Side-chain changes in a nanobody directed at a Galbibacter lipocalin

The target was a lipocalin family protein from Galbibacter, possibly a single domain of it. The binding site was formed mainly by its strands and adjoining loops, together with a helix near the N-terminus.

Target sequence: MKRFLFFSLLTLFITFTSCSNDDDGYTPYNQRLIGQWFLTGVTQNGMLTAPDECTSQTYLNFVNLEDVITQSYGKDMNDVCNSTAAEAFKYAVSENLQLVLFDDEEAFNIFDIIDLTGNELTIEDSGNGIQLVFQK

Starting nanobody (VHH) sequence: QVQLVESGGGLVQPGGSLRLSCAASGFTISDYYMYWVRQAPGKGPEWLSHMEADDGSTKYTDSVKGRFTISRDNAKNTLYLQMNSLKPDDTAVYYCVAQGKGPLGRRYWGQGTQVTVSS

The predicted pose of the binder on its target:
Amino acid sequence: MKRFLFFSLLTLFITFTSCSNDDDGYTPYNQRLIGQWFLTGVTQNGMLTAPDECTSQTYLNFVNLEDVITQSYGKDMNDVCNSTAAEAFKYAVSENLQLVLFDDEEAFNIFDIIDLTGNELTIEDSGNGIQLVFQK
Amino acid sequence: QVQLVESGGGLVQPGGSLRLSCAASGFTISDYYMYWVRQAPGKGPEWLSHMEADDGSTKYTDSVKGRFTISRDNAKNTLYLQMNSLKPDDTAVYYCVAQGKGPLGRRYWGQGTQVTVSS
């Protein structure tokens, strides 16, 4: 049940172009994402803000062309720093430049890729409009 | 184990009302960003409303503002969407979504509940 619903939701939100690219058959974006990226900026309403010491521990580690490890940090209303466990997901980049992190338990996040260079990744959370800036 | 179960969908006439529920387990909903998202056949997802973690402040997209109300009952660990003045264009599958703490907080989706508005 959950796996059927997960695939149905994933298909609904993601359009993949079948790409025959280089010898490995992966998209150029997946290759450019490989590496560990740390959070260095958060924007909301157009204002760029450096993350606090808790939130700055947040990272995306694209281990290979299909797998990403992430750990997200943040303070609660009592100013206590909390984190996820380090979590493994599959990832994909759609033809509409959406970065999708997903697993087989109906968890997934969708971000719009705003900018990607050799050392900077900017994504936007479509649900709350916050932009996140990461650097290698 | 995080789980979200939507209910309350069904067939309703234009101008009618429905109340959707999302029963959450495995986490405390007041610690999470909570969202309602809908998807009509052949269209992309539309993020309708969300409730901020902790303080519970709310936001709405223009297409539902004034007609739909997001709320929660922390004692029942349940999120609601009160939908009034329903229109045929509101026909869609409605999803409850919970997002954990931090800027990359894990986002969990319910199975969805169908709302059909037709005369």
């Amino acid at each position: 049940m959950k796996r059927f619903l997960f695939f149905s939701l994933l298909t609904l939100f993601i359009t993949f172009t079948s790409c025959s690219n280089d010898d490995d058959g992966y998209t150029p974006y997946n290759q450019r994402l490989i590496g560990q990226w740390f959070l260095t900026g958060v924007t909301q309403n157009g204002m760029l803000t450096a993350p606090d010491e808790c939130t700055s521990q947040t990272y995306l580690n694209f281990v290979n062309l299909e797998d990403v490890i992430t750990q997200s940090y943040g303070k609660d209303m009592n100013d206590v720093c909390n984190s996820t466990a380090a979590e493994a997901f599959k990832y994909a980049v759609s033809e509409n430049l959406q970065l999708v992190l997903f697993d087989d338990e109906e968890a997934f996040n969708i971000f719009d890729i705003i900018d990607l260079t050799g050392n900077e990744l900017t994504i936007e959370d479509s649900g709350n409009g916050i932009q996140l800036v990461f650097q290698k | 184990q995080v789980q979200l179960v939507e209910s309350g969908g069904g067939l309703v006439q234009p101008g009618g009302s429905l109340r959707l529920s999302c029963a959450a387990s495995g986490f405390t909903i007041s610690d999470y960003y909570m969202y309602w998202v809908r998807q009509a056949p052949g269209k992309g997802p539309e993020w309708l409303s969300h409730m901020e973690a902790d303080d519970g402040s709310t936001k709405y997209t223009d297409s539902v503002k004034g007609r739909f109300t997001i709320s929660r009952d922390n004692a029942k660990n349940t999120l609601y969407l009160q939908m009034n003045s329903l229109k045929p264009d509101d026909t869609a599958v409605y999803y409850c979504v919970a997002q954990g703490k931090g800027p990359l907080g894990r986002r969990y989706w319910g199975q969805g509940t169908q709302v059909t508005v037709s005369s």

Residues are numbered sequentially along each chain, not by an antibody scheme. All structures and outcomes were computed, and no binding was measured. The starting nanobody was the first lead, and each variant was built from and compared with the current lead.

Variant 1. K101S and P103F changed CDR3, where Lys101 grazed target Ser72 and Pro103 lay against target Leu39, Thr55, Thr58 and Leu132. Predicted affinity was essentially unchanged, and the lead was kept. Ser101 made no lasting contact, while Phe103 exchanged target Thr58 for Val42, apparently finding comparable packing.

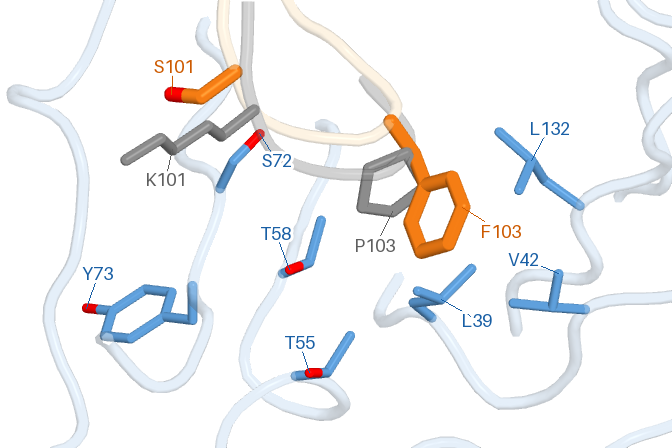
P103F and K101S near target Leu39, Val42, Ser72 and Leu132, with old side chains gray, new ones orange and target residues blue. Each close-up shows one of several predicted models, with close polar atoms joined by dashes; the text counts only contacts that most of the models share.

Variant 2. Y35L altered a CDR1 tyrosine that brushed target Gly127 and Asn128. Alongside it, R107E replaced a CDR3 arginine that formed a salt bridge with target Asp125 and backbone hydrogen bonds to Phe108 and Asn109. The variant came out far behind in the prediction, with no reliable binding pose. Repulsion between Glu107 and target Asp125 was a plausible cause, although the changes were not separated.

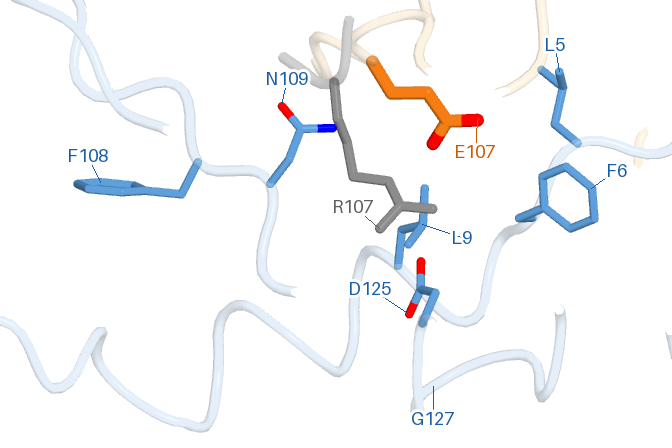
R107E beside target Phe108, Asn109 and Asp125.

Variant 3. K101N alone replaced the lysine that grazed target Ser72. Predicted affinity decreased. Asn101 made only marginal contact with target Ser72 and Thr84, which did not explain the loss.

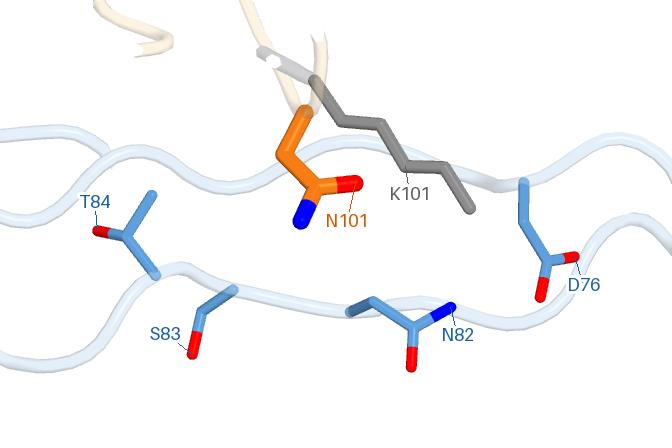
K101N near target Asn82, Ser83 and Thr84.

Variant 4. R106G removed a CDR3 side chain that formed salt bridges with target Glu87 and Asp103 and rested on Phe89 and Ala107. The predicted effect was strongly negative, and the complex could not be modelled with confidence. Glycine offered neither charge nor bulk, both of which probably helped anchor the loop.

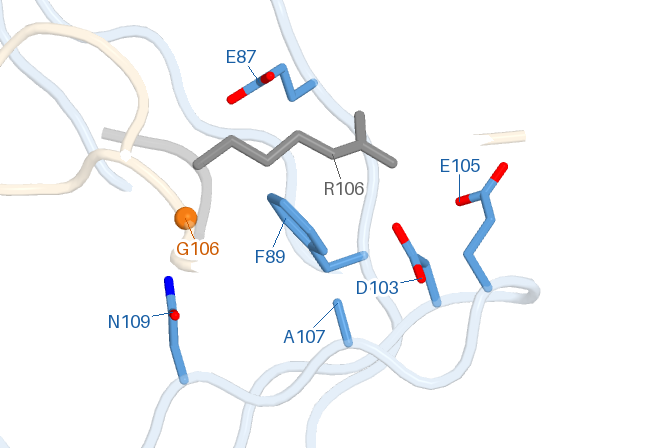
R106G among target Glu87, Phe89, Asp103 and Ala107.

Variant 5. L104H changed a CDR3 leucine nestled against target Thr58, Leu60, Phe111 and Phe134, its backbone hydrogen-bonded to Ser72. This variant was far inferior by the score and had no dependable pose. The polar imidazole ring was presumably a poor match for a largely hydrophobic pocket.

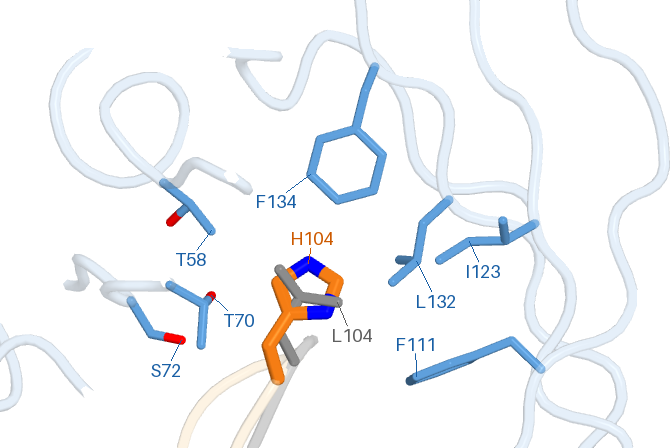
L104H near target Thr58, Phe111 and Phe134.

Variant 6. R106D substituted aspartate for the arginine paired with target Glu87 and Asp103. Predicted affinity decreased sharply, and the binding mode became uncertain. A short acidic side chain would forfeit the salt bridges and probably be repelled by its former partners.

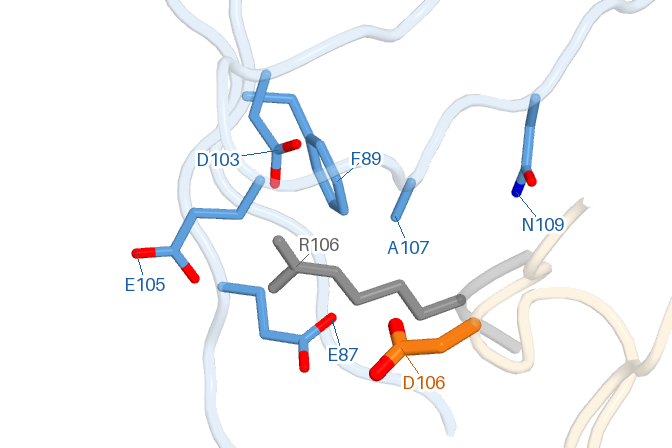
R106D facing target Glu87, Asp103 and Glu105.

Variant 7. L104A shortened the leucine that contacted target Thr58, Leu60, Phe111 and Phe134. It came out behind in the prediction, though by less than histidine had. No trustworthy pose was obtained. Alanine likely left the pocket underfilled but avoided burying a polar group.

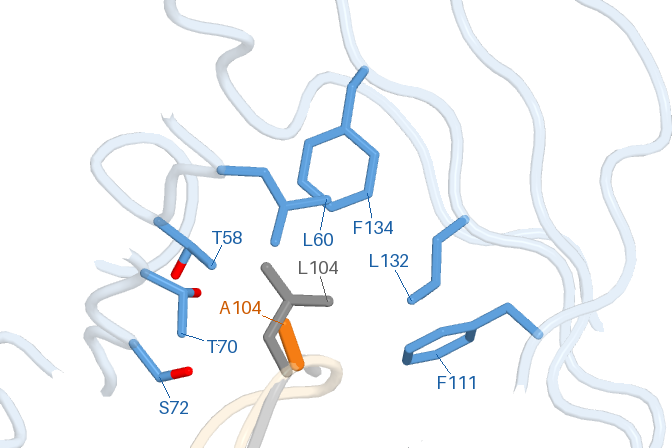
L104A near target Leu60, Phe111 and Phe134.

Variant 8. P103L replaced the proline lying on target Leu39, Thr55, Thr58 and Leu132, and R107K replaced the arginine paired with target Asp125. Predicted affinity increased, and this became the current lead. Leu103 touched only target Leu132, while Lys107 kept the salt bridge and backbone bonds and added packing against target Asn109. Binder Tyr35 gained a hydrogen bond to target Asn128, which binder His50 now also contacted. The loop may have settled more favorably, but neither change could be credited alone.

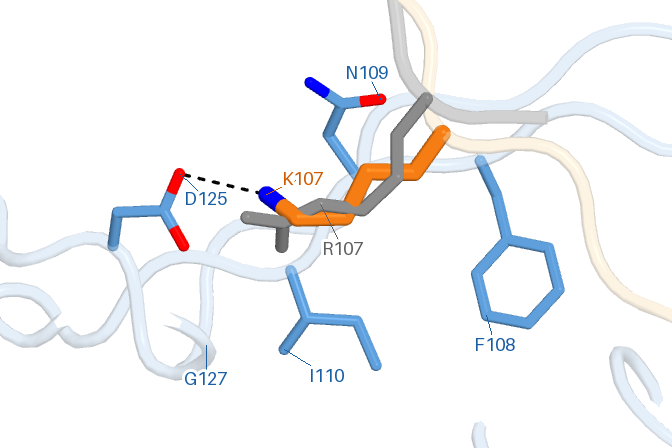
R107K beside target Phe108, Asn109 and Asp125.

Variant 9. L103F enlarged the leucine touching target Leu132. The prediction was about level, so leucine stayed. Phe103 also reached target Val42, Thr55 and Ile130, and binder Arg106 gained packing on target Ala107. As in variant 1, the position seemed to tolerate an aromatic ring without evident benefit.

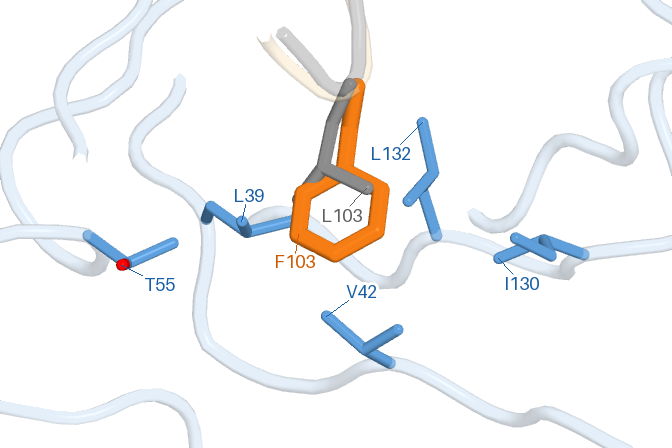
L103F among target Val42, Thr55, Ile130 and Leu132.

Variant 10. G102Y added a side chain to a CDR3 glycine that scarcely reached target Ser72. The variant was superior by the score and took over as the current lead. Tyr102 lay against target Ser72, Tyr73, Ser83 and Thr84, and binder Arg106 gained packing on target Ala107. The ring probably helped by covering previously unused surface.

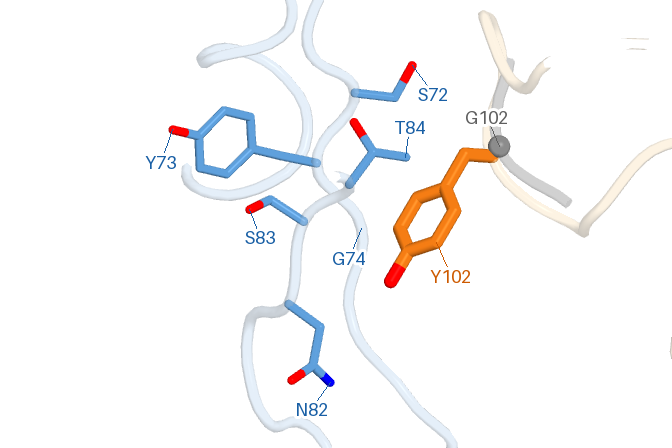
G102Y against target Ser72, Tyr73, Ser83 and Thr84.

Variant 11. Q99R changed a CDR3 glutamine in slight contact with target Asn109, Asp125 and Asn128. The predicted effect was negative. Arg99 only skimmed target Asp125 and formed no salt bridge. With binder Lys107 already paired there, another bulky cation may have been hard to accommodate.

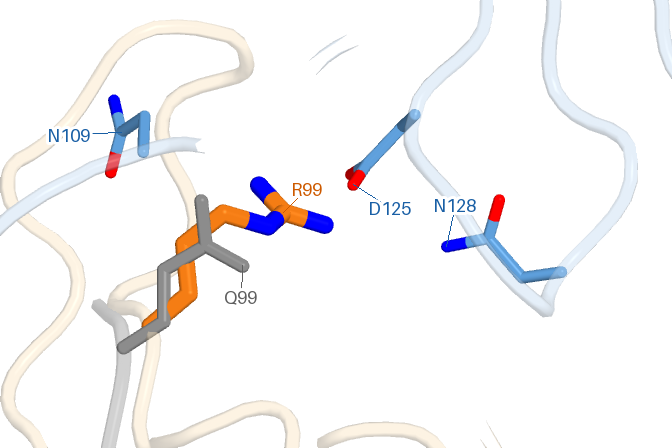
Q99R near target Asn109, Asp125 and Asn128.

Variant 12. K107F replaced the lysine that bridged to target Asp125 and bonded through its backbone to Phe108 and Asn109. Predicted affinity decreased greatly, and no pose could be assigned with confidence. Phenylalanine could not pair with the aspartate, and its rigid ring may have disturbed the backbone bonds.

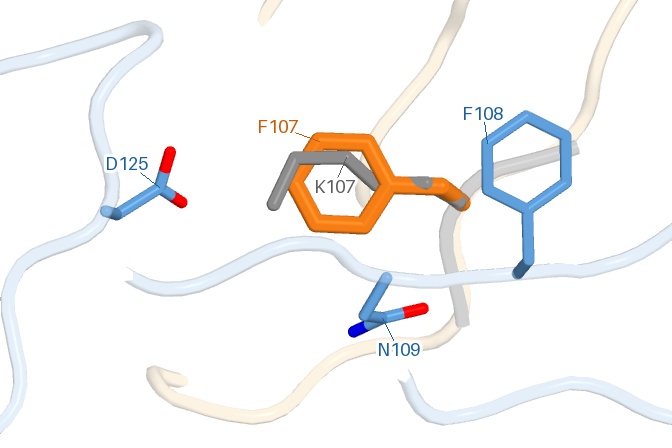
K107F beside target Phe108, Asn109 and Asp125.

Variant 13. Y102E replaced the tyrosine covering target Ser72, Tyr73, Ser83 and Thr84, while L104Y replaced the leucine in the pocket lined by target Leu60, Phe111 and Phe134. The pair came out far behind in the prediction and gave no credible pose. Lost aromatic packing, a crowded pocket or both could have been responsible.

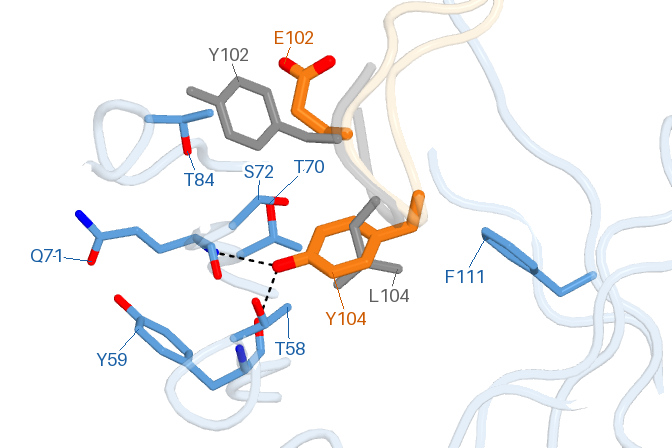
L104Y and Y102E near target Thr58, Ser72, Thr84 and Phe111.

Variant 14. K107A truncated the lysine paired with target Asp125. The variant was inferior by the score. Ala107 retained the backbone bonds and the packing on target Asn109 but lost the salt bridge, and binder Gln99 formed a hydrogen bond to Asp125. The decline was milder than with phenylalanine, suggesting that the charge contributed but that a small residue could still preserve the pose.

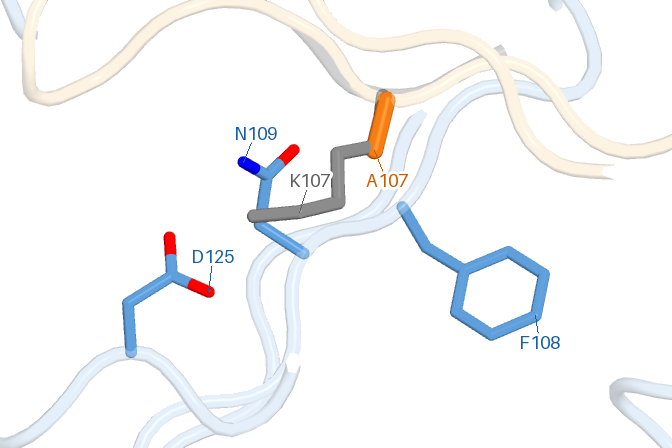
K107A beside target Phe108, Asn109 and Asp125.

Variant 15. Y108S changed a CDR3 tyrosine that, in the current lead, only brushed target Glu105 and Glu106. The predicted effect was positive, and the change was retained. Ser108 made faint contact with target Glu106, and binder framework residue Trp47 gained a hydrogen bond to target Ser126. Binder Arg106 lost packing against target Glu87 but kept that salt bridge. Removing a little-used ring may have eased the fit, though the contacts gave no clear explanation.

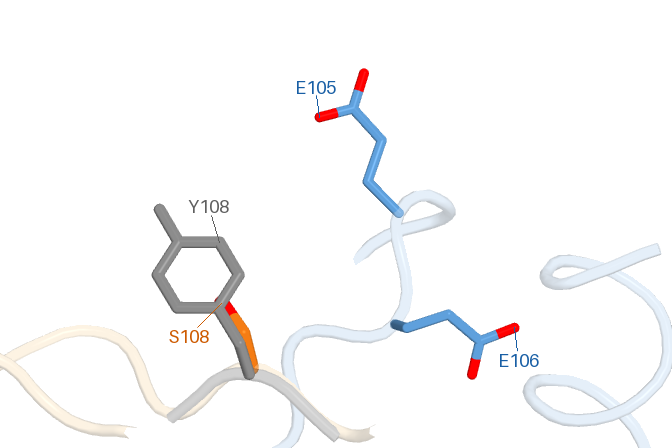
Y108S near target Glu105 and Glu106.

Variant 15 was the best design overall, carrying G102Y, P103L, R107K and Y108S. It came out far ahead of the starting nanobody in the prediction, with a confidently modelled interface.

Final sequence: QVQLVESGGGLVQPGGSLRLSCAASGFTISDYYMYWVRQAPGKGPEWLSHMEADDGSTKYTDSVKGRFTISRDNAKNTLYLQMNSLKPDDTAVYYCVAQGKYLLGRKSWGQGTQVTVSS

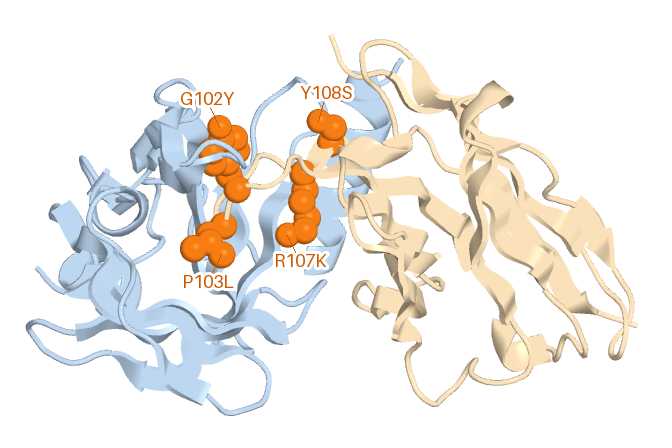
The final complex, with the target pale blue, the binder pale orange and the changed side chains as orange spheres.

The predictions favored an interface carried by CDR3, with leucine at binder position 104 filling the hydrophobic pocket. They favored arginine at 106, facing target Glu87, Asp103 and Glu105, and lysine or arginine at 107, facing target Asp125 and keeping the backbone bonds to Phe108 and Asn109. Tyrosine was preferred to glycine at binder position 102 and serine to tyrosine at 108, while 103 accepted leucine or phenylalanine. Binder framework residues Gln39, Pro45, Tyr95 and Trp109 contacted the target's N-terminal helix but were never varied. The predictions disfavored a polar ring or a small side chain at binder position 104, loss or reversal of the positive charge at 106, uncharged residues at 107, arginine at 99 and asparagine at 101.